# Substitutions in a helical minibinder against FliJ

Target, the bacterial flagellar protein FliJ: MIIMGKFVFRMQTLLNLKIQLENGLKNELGRAVQELERQKDILNGLIKERDEYIDSINSKSEEGISVGKLREYNMYISYLNERAKLQKDNIKKAQLVVDNYRDKLIKAMQEKKVLEKLKEKKYEEYMKEQLKEEQKLNDEIVSFNLSHSAE

Starting binder, 71 residues: SEERERKRKEALKKFLERFERLTERFYKAFKKKDGSDDDDDDDDEEAEKLIDELLDEFEELVDELEEALEE

The two are predicted to dock like this:
Amino acid sequence: MIIMGKFVFRMQTLLNLKIQLENGLKNELGRAVQELERQKDILNGLIKERDEYIDSINSKSEEGISVGKLREYNMYISYLNERAKLQKDNIKKAQLVVDNYRDKLIKAMQEKKVLEKLKEKKYEEYMKEQLKEEQKLNDEIVSFNLSHSAE
Amino acid sequence: SEERERKRKEALKKFLERFERLTERFYKAFKKKDGSDDDDDDDDEEAEKLIDELLDEFEELVDELEEALEE
């Protein structure tokens, strides 16, 4: 009978550490993606508000919008455009954080996969040796039985 | 002792550096096996042989680390 559960992988501790690293980087990447989406939502809000002000000017001009009111609208639209420019920089910064964690995660995944492949290879070698030992035992049993049965 | 601990730290550092380089070579070999657009028969078998050779090299690296840690 094959005795199962005796296989020992010499680098299991390193593999476990790489698994923990991969999981931590997945969490950090998830947080970085959420922050990037939050920054994109801020920009979309700025653009939406600007477009609403532009529509307000176009819709209310039939009653004779005053020069002072038009100036106020245009100043606020310019303010929103400047806010959008700054927000695009924030998005770029958040994207760089996402890219950095993604690259780190890819490396950790590659290292984990190498260790998993090594473990699979060593397990296959272990199983082949266990089957060889079982076959030797069976052959010895058959040989013993034949020598005692030849009467 | 502090000298024995220093030697063990240096051996571990060398192992991790070599492991990183070996990992890059494994990944290139593994990606060629899975992602090649060329003839699958010859590429798959050649990549598997390279992977087997790299696994033997990894085993030797682990043996060297274990020997260094026993001293």

The site is mostly helical. Target M11, L14, V114, L115 and L118 form a hydrophobic patch, bordered by Q110, E111 and the basic R10, K107, K117, K121 and K122. Both binder helices lie against it. All structures and outcomes here are computed, not measured.

Each mutant is compared with the incumbent, the best design so far.

## 1. Positions 19, 23 and 59

With F to Y at position 19, T to G at 23 and E to V at 59, predicted binding appears diminished. No reliable pose emerges. Originally, F19 packs against target L14, E111 and L115, T23 meets E111 and V114, and E59 pairs with K122. A buried hydroxyl, a helix-loosening glycine or the lost charge could each be responsible.

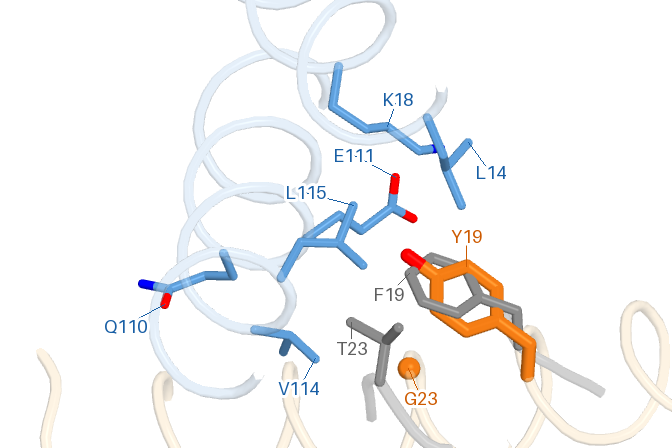
Binder substitutions F19Y and T23G near target L14, E111, V114 and L115, with old side chains gray, new ones orange and target residues blue. Throughout, dashed lines are the polar contacts of just the one model drawn; the description keeps to bonds found in a majority of the models.

## 2. Position 58

When F to R at position 58 is introduced, modelled binding is weakened. F58 only grazes target L118, yet the mutant has no dependable placement. Arginine probably suits neither the hydrophobic patch nor its basic rim.

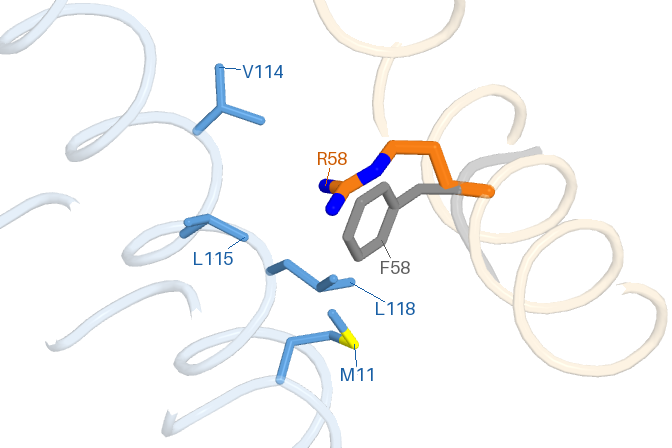
F58R, overlaid on the earlier design's pose, near target M11, L115 and L118.

## 3. Positions 20, 63 and 66

The binder with E to D at position 20, D to Y at 63 and E to A at 66 is expected to bind less avidly than the incumbent. Its pose is uncertain. The substitutions shorten the acid that reaches target K107 and remove those paired with R10, plausibly costing electrostatic attraction.

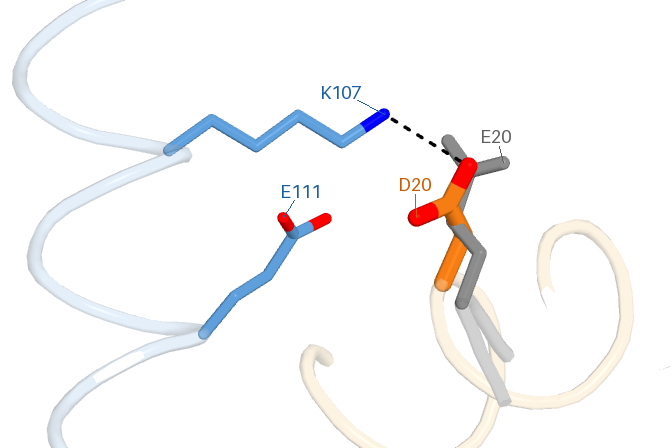
E20D near target K107 and E111.

## 4. Positions 23 and 30

In the presence of T to V at position 23 and F to D at 30, predicted binding appears enhanced. V23 keeps threonine's contacts with target E111 and V114 and adds Q110. A methyl in place of the hydroxyl may suit this packing better. D30 gives up phenylalanine's contact with target K117 and finds no steady partner.

Elsewhere, binder Y27 gains contact with target V114, L55 with K122, and F58 with F9. Neither substitution can be credited alone, and both carry forward.

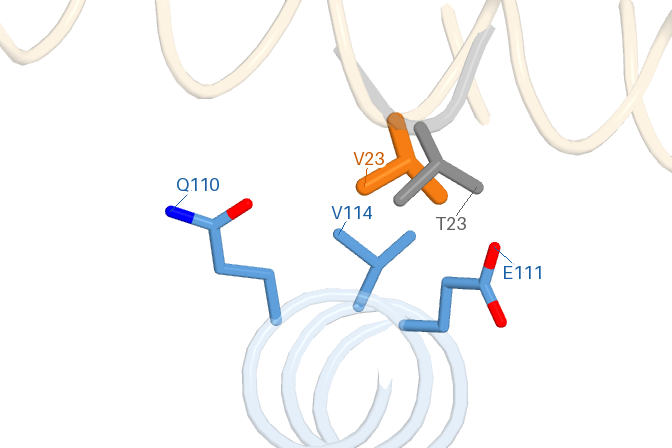
T23V near target Q110, E111 and V114.

## 5. Position 26

When F to L at position 26 is introduced, modelled binding is greatly weakened. F26 rests against target V114 and K117, whereas the leucine mutant cannot be placed reliably. Hydrophobicity alone seems insufficient here, and the ring's shape or reach may matter.

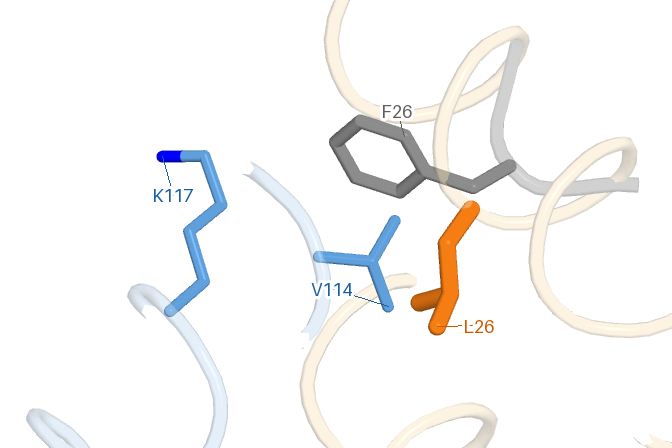
F26L near target V114 and K117.

## 6. Positions 48, 52 and 59

The binder with E to L at position 48, D to Q at 52 and E to Q at 59 is predicted to bind far less avidly. No convincing complex results. E48 only brushes target K121, but D52 forms a salt bridge with it, and E59 bridges R10 and K122. Neutralizing these acids probably spoils the charge match.

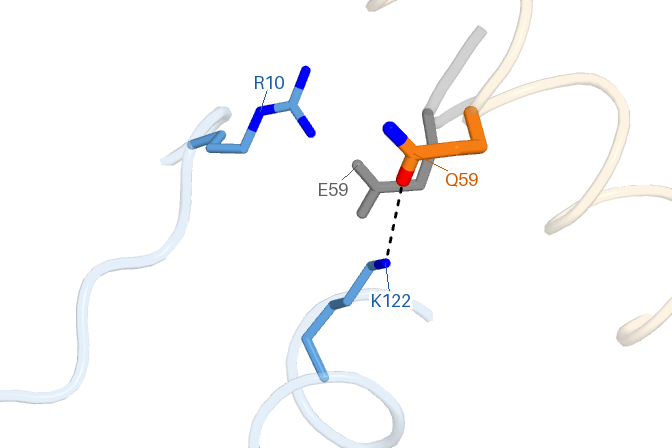
E59Q near target R10 and K122.

## 7. Positions 22, 23 and 59

With L to R at position 22, V to A at 23 and E to K at 59, predicted binding appears sharply diminished. The pose is unresolved. Arginine replaces a leucine just within reach of target V114, alanine offers that residue less surface than V23 does, and lysine could repel target R10 and K122.

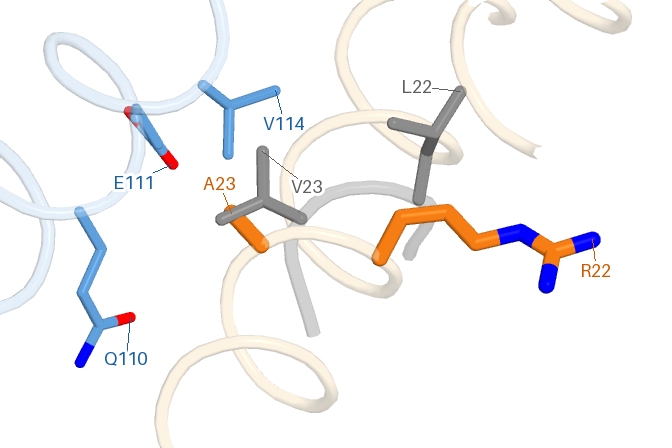
V23A and L22R near target Q110, E111 and V114.

## 8. Positions 15, 20 and 66

When F to W at position 15, E to D at 20 and E to W at 66 are introduced, modelled binding is much weakened. No trustworthy pose is found. Tryptophan may crowd target M11 and L14, where F15 packs, and at 66 it cannot keep the salt bridge to R10. The shorter D20 may fall short of target K107.

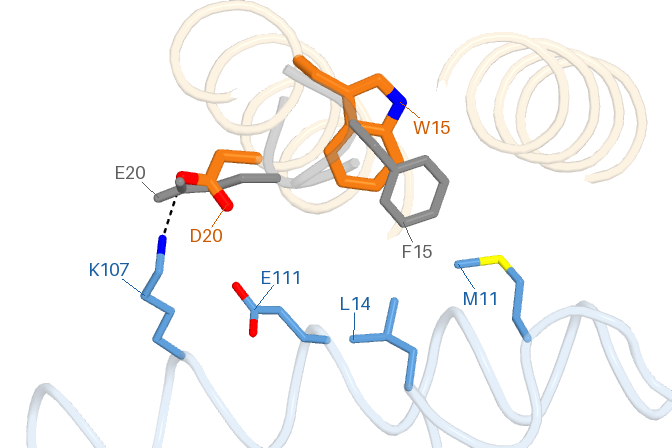
E20D and F15W near target M11, L14, K107 and E111.

## 9. Positions 20, 26 and 52

The binder with E to H at position 20, F to M at 26 and D to L at 52 is expected to bind less avidly. H20 trades the salt bridge to target K107 for a hydrogen bond to E111. M26 keeps target V114 but loses K117, L52 abandons K121, and binder Y27 slips off V114. The new hydrogen bond apparently does not repay these losses.

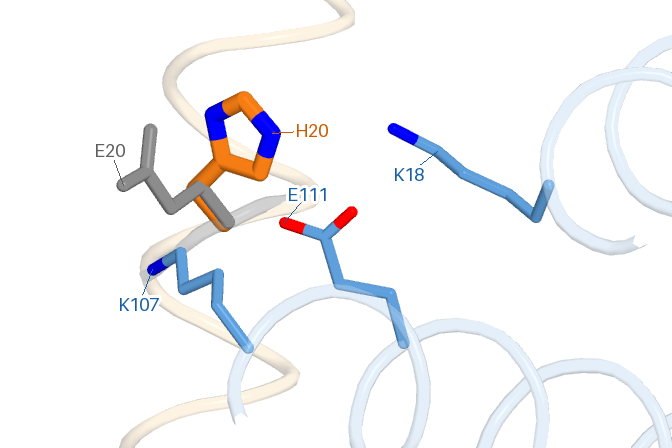
E20H near target K107 and E111.

## 10. Positions 23, 27 and 58

With V to I at position 23, Y to F at 27 and F to Y at 58, predicted binding appears greatly diminished. These small changes leave no credible pose. In the incumbent, V23 and Y27 share target Q110 and V114, while F58 lies among F9, M11, L115 and L118. A hydroxyl in that nonpolar setting, or extra bulk at 23, may be costly.

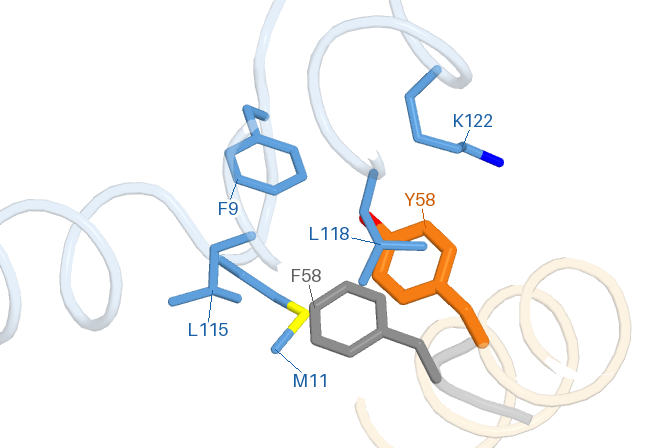
F58Y near target F9, M11, L115 and L118.

## 11. Positions 19, 52 and 62

When F to L at position 19, D to Y at 52 and V to I at 62 are introduced, modelled binding is severely weakened. Placement is unreliable. The mutant loses the ring against target E111 and L115 and the acid facing K121, and it enlarges the side chain beside R10 and M11. These effects cannot be separated.

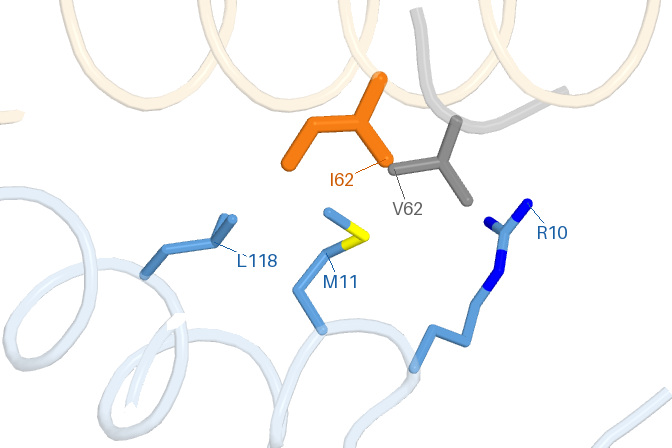
V62I near target R10 and M11.

## 12. Positions 19, 26 and 62

The binder with F to V at position 19, F to M at 26 and V to F at 62 is predicted to bind much less avidly. It settles into no clear pose. Helix 1 loses the rings covering target L115 and V114, a plausible cause that masks any effect of F62 beside target R10 and M11.

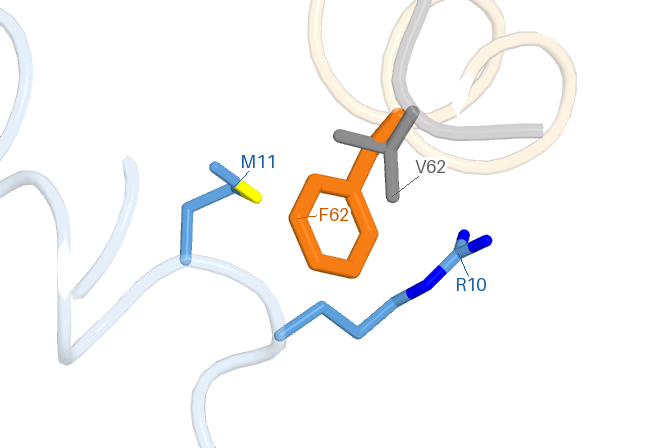
V62F, overlaid on the earlier design's pose, near target R10 and M11.

## 13. Positions 19, 27 and 63

With F to M at position 19, Y to E at 27 and D to W at 63, predicted binding appears strongly diminished. The pose is again doubtful. Flexible methionine replaces the ring on target L115, a charge replaces the ring on Q110 and V114, and tryptophan removes an acid from R10. Both packing and charge pairing may suffer.

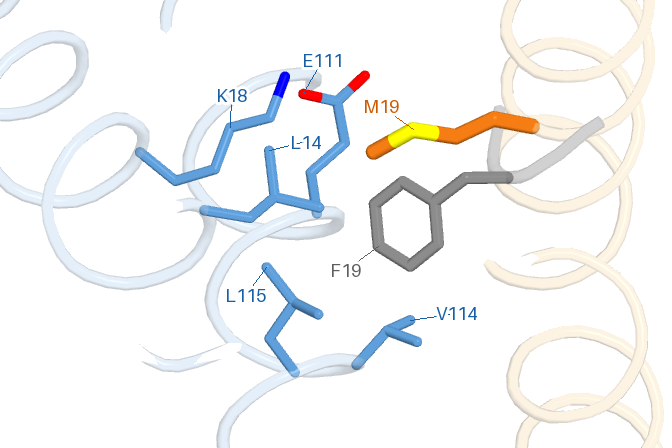
F19M near target E111 and L115.

## 14. Positions 27, 58 and 59

When Y to F at position 27, F to L at 58 and E to D at 59 are introduced, modelled binding is improved. F27 keeps target Q110 and V114 and adds K113. L58 retains only L118 from phenylalanine's broader footprint. D59 preserves the salt bridges to target R10 and K122 and also packs against K122.

Target K121 switches partners from binder D52 to D56, binder L55 exchanges K122 for K117, and binder E66 packs against R10. Smaller side chains may let helix 2 settle more comfortably. All three substitutions carry forward. Since mutant 10 also contains F27, its deficit probably involves positions 23 or 58.

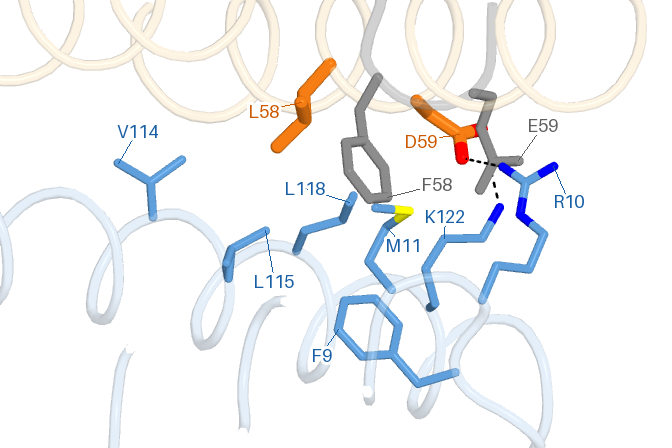
F58L and E59D near target R10, M11, L118 and K122.

## 15. Positions 55 and 59

The binder with L to Y at position 55 and D to E at 59 is expected to bind less avidly. Y55 touches target K117, L118 and K121 just as leucine does. E59 keeps its salt bridge to target K122 but loses the packing there and the bridge to R10. This hints that aspartate fits better, although tyrosine's bulk could also be responsible.

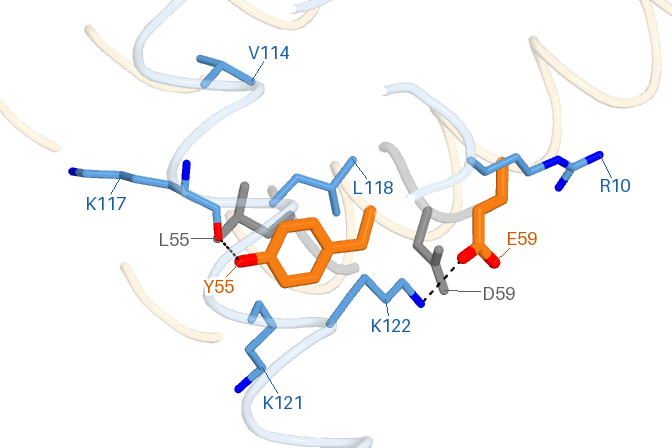
L55Y and D59E near target R10, K117, L118, K121 and K122.

## 16. Position 27

In the presence of F to V at position 27, predicted binding appears enhanced. V27 keeps target Q110 but releases K113 and V114. Binder F26 now packs against K113, binder D30 forms a salt bridge with it, and binder D52 regains K121. Removing the ring seems to give neighbouring residues access to K113. V27 carries forward.

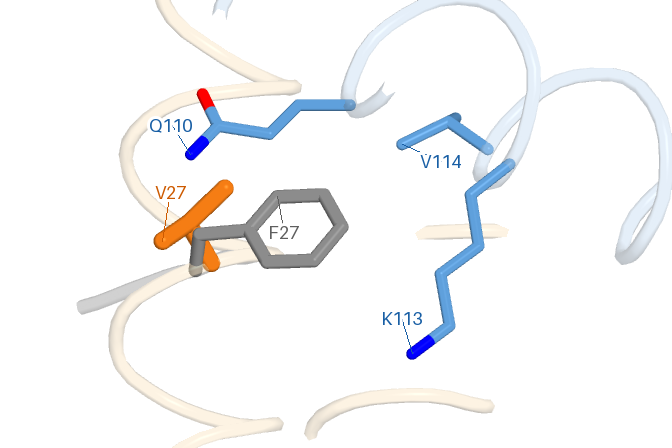
F27V near target Q110, K113 and V114.

## 17. Positions 26, 62 and 63

When F to Y at position 26, V to F at 62 and D to T at 63 are introduced, modelled binding is improved. Y26 keeps target V114 but releases K113 and K117. F62 packs against target R10 and M11, as valine does, and T63 replaces a salt bridge to R10 with a hydrogen bond. Target M11 gains binder L58 and loses binder F15.

The contacts do not clearly explain the gain, though the larger F62 may cover M11 better. Its presence here suggests that mutant 12 suffers mainly from its other substitutions. All three are kept.

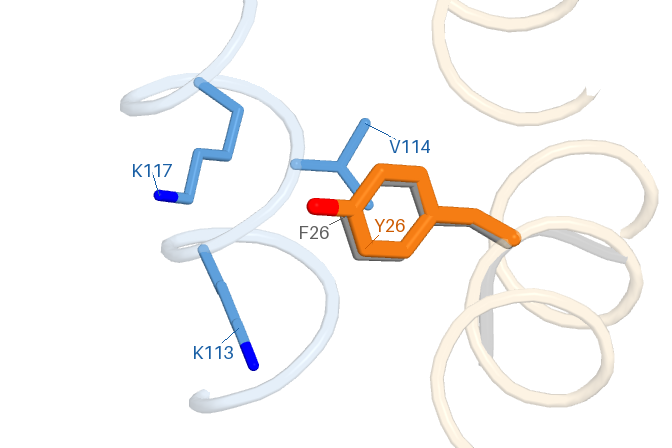
F26Y near target K113, V114 and K117.

## The resulting design

Mutant 17 is the best overall: SEERERKRKEALKKFLERFERLVERYVKADKKKDGSDDDDDDDDEEAEKLIDELLDELDELFTELEEALEE

It is predicted to bind far better than the starting design, with a confidently modelled interface.

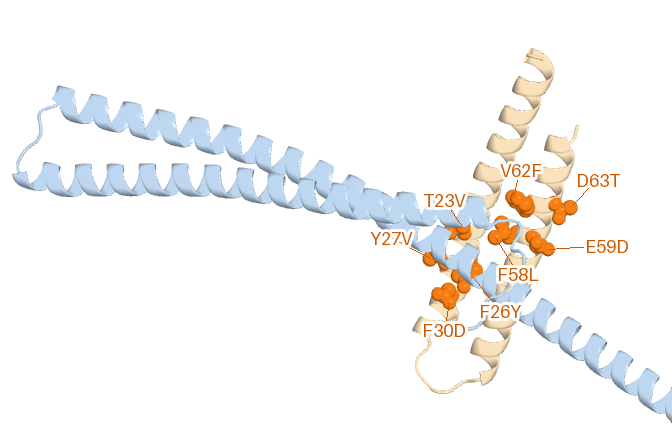
The final complex, with the target pale blue, the binder pale orange and side chains that differ from the start as orange spheres.

## What the predictions favor

On helix 1, the predictions favor F15 against target L14, F19 against E111 and L115, and V23 against Q110, E111 and V114. Position 26 appears to need an aromatic ring over target V114. Beside it, a compact V27 is preferred to phenylalanine and accompanies a salt bridge from binder D30 to target K113.

On helix 2, they favor nonpolar L55 and L58 over target L118, with F62 against R10 and M11. Acids suit the basic rim: binder D52 and D56 pair with target K121, D59 with R10 and K122, and E66 with R10. Position 63 can meet target R10 with a neutral, hydrogen-bonding threonine.

The clearest things to avoid are leucine at 26 and arginine at 58, each tested alone. Replacing F19, or removing the acid at 52 or 59, also always accompanies weaker predicted binding, though only in combination with other substitutions.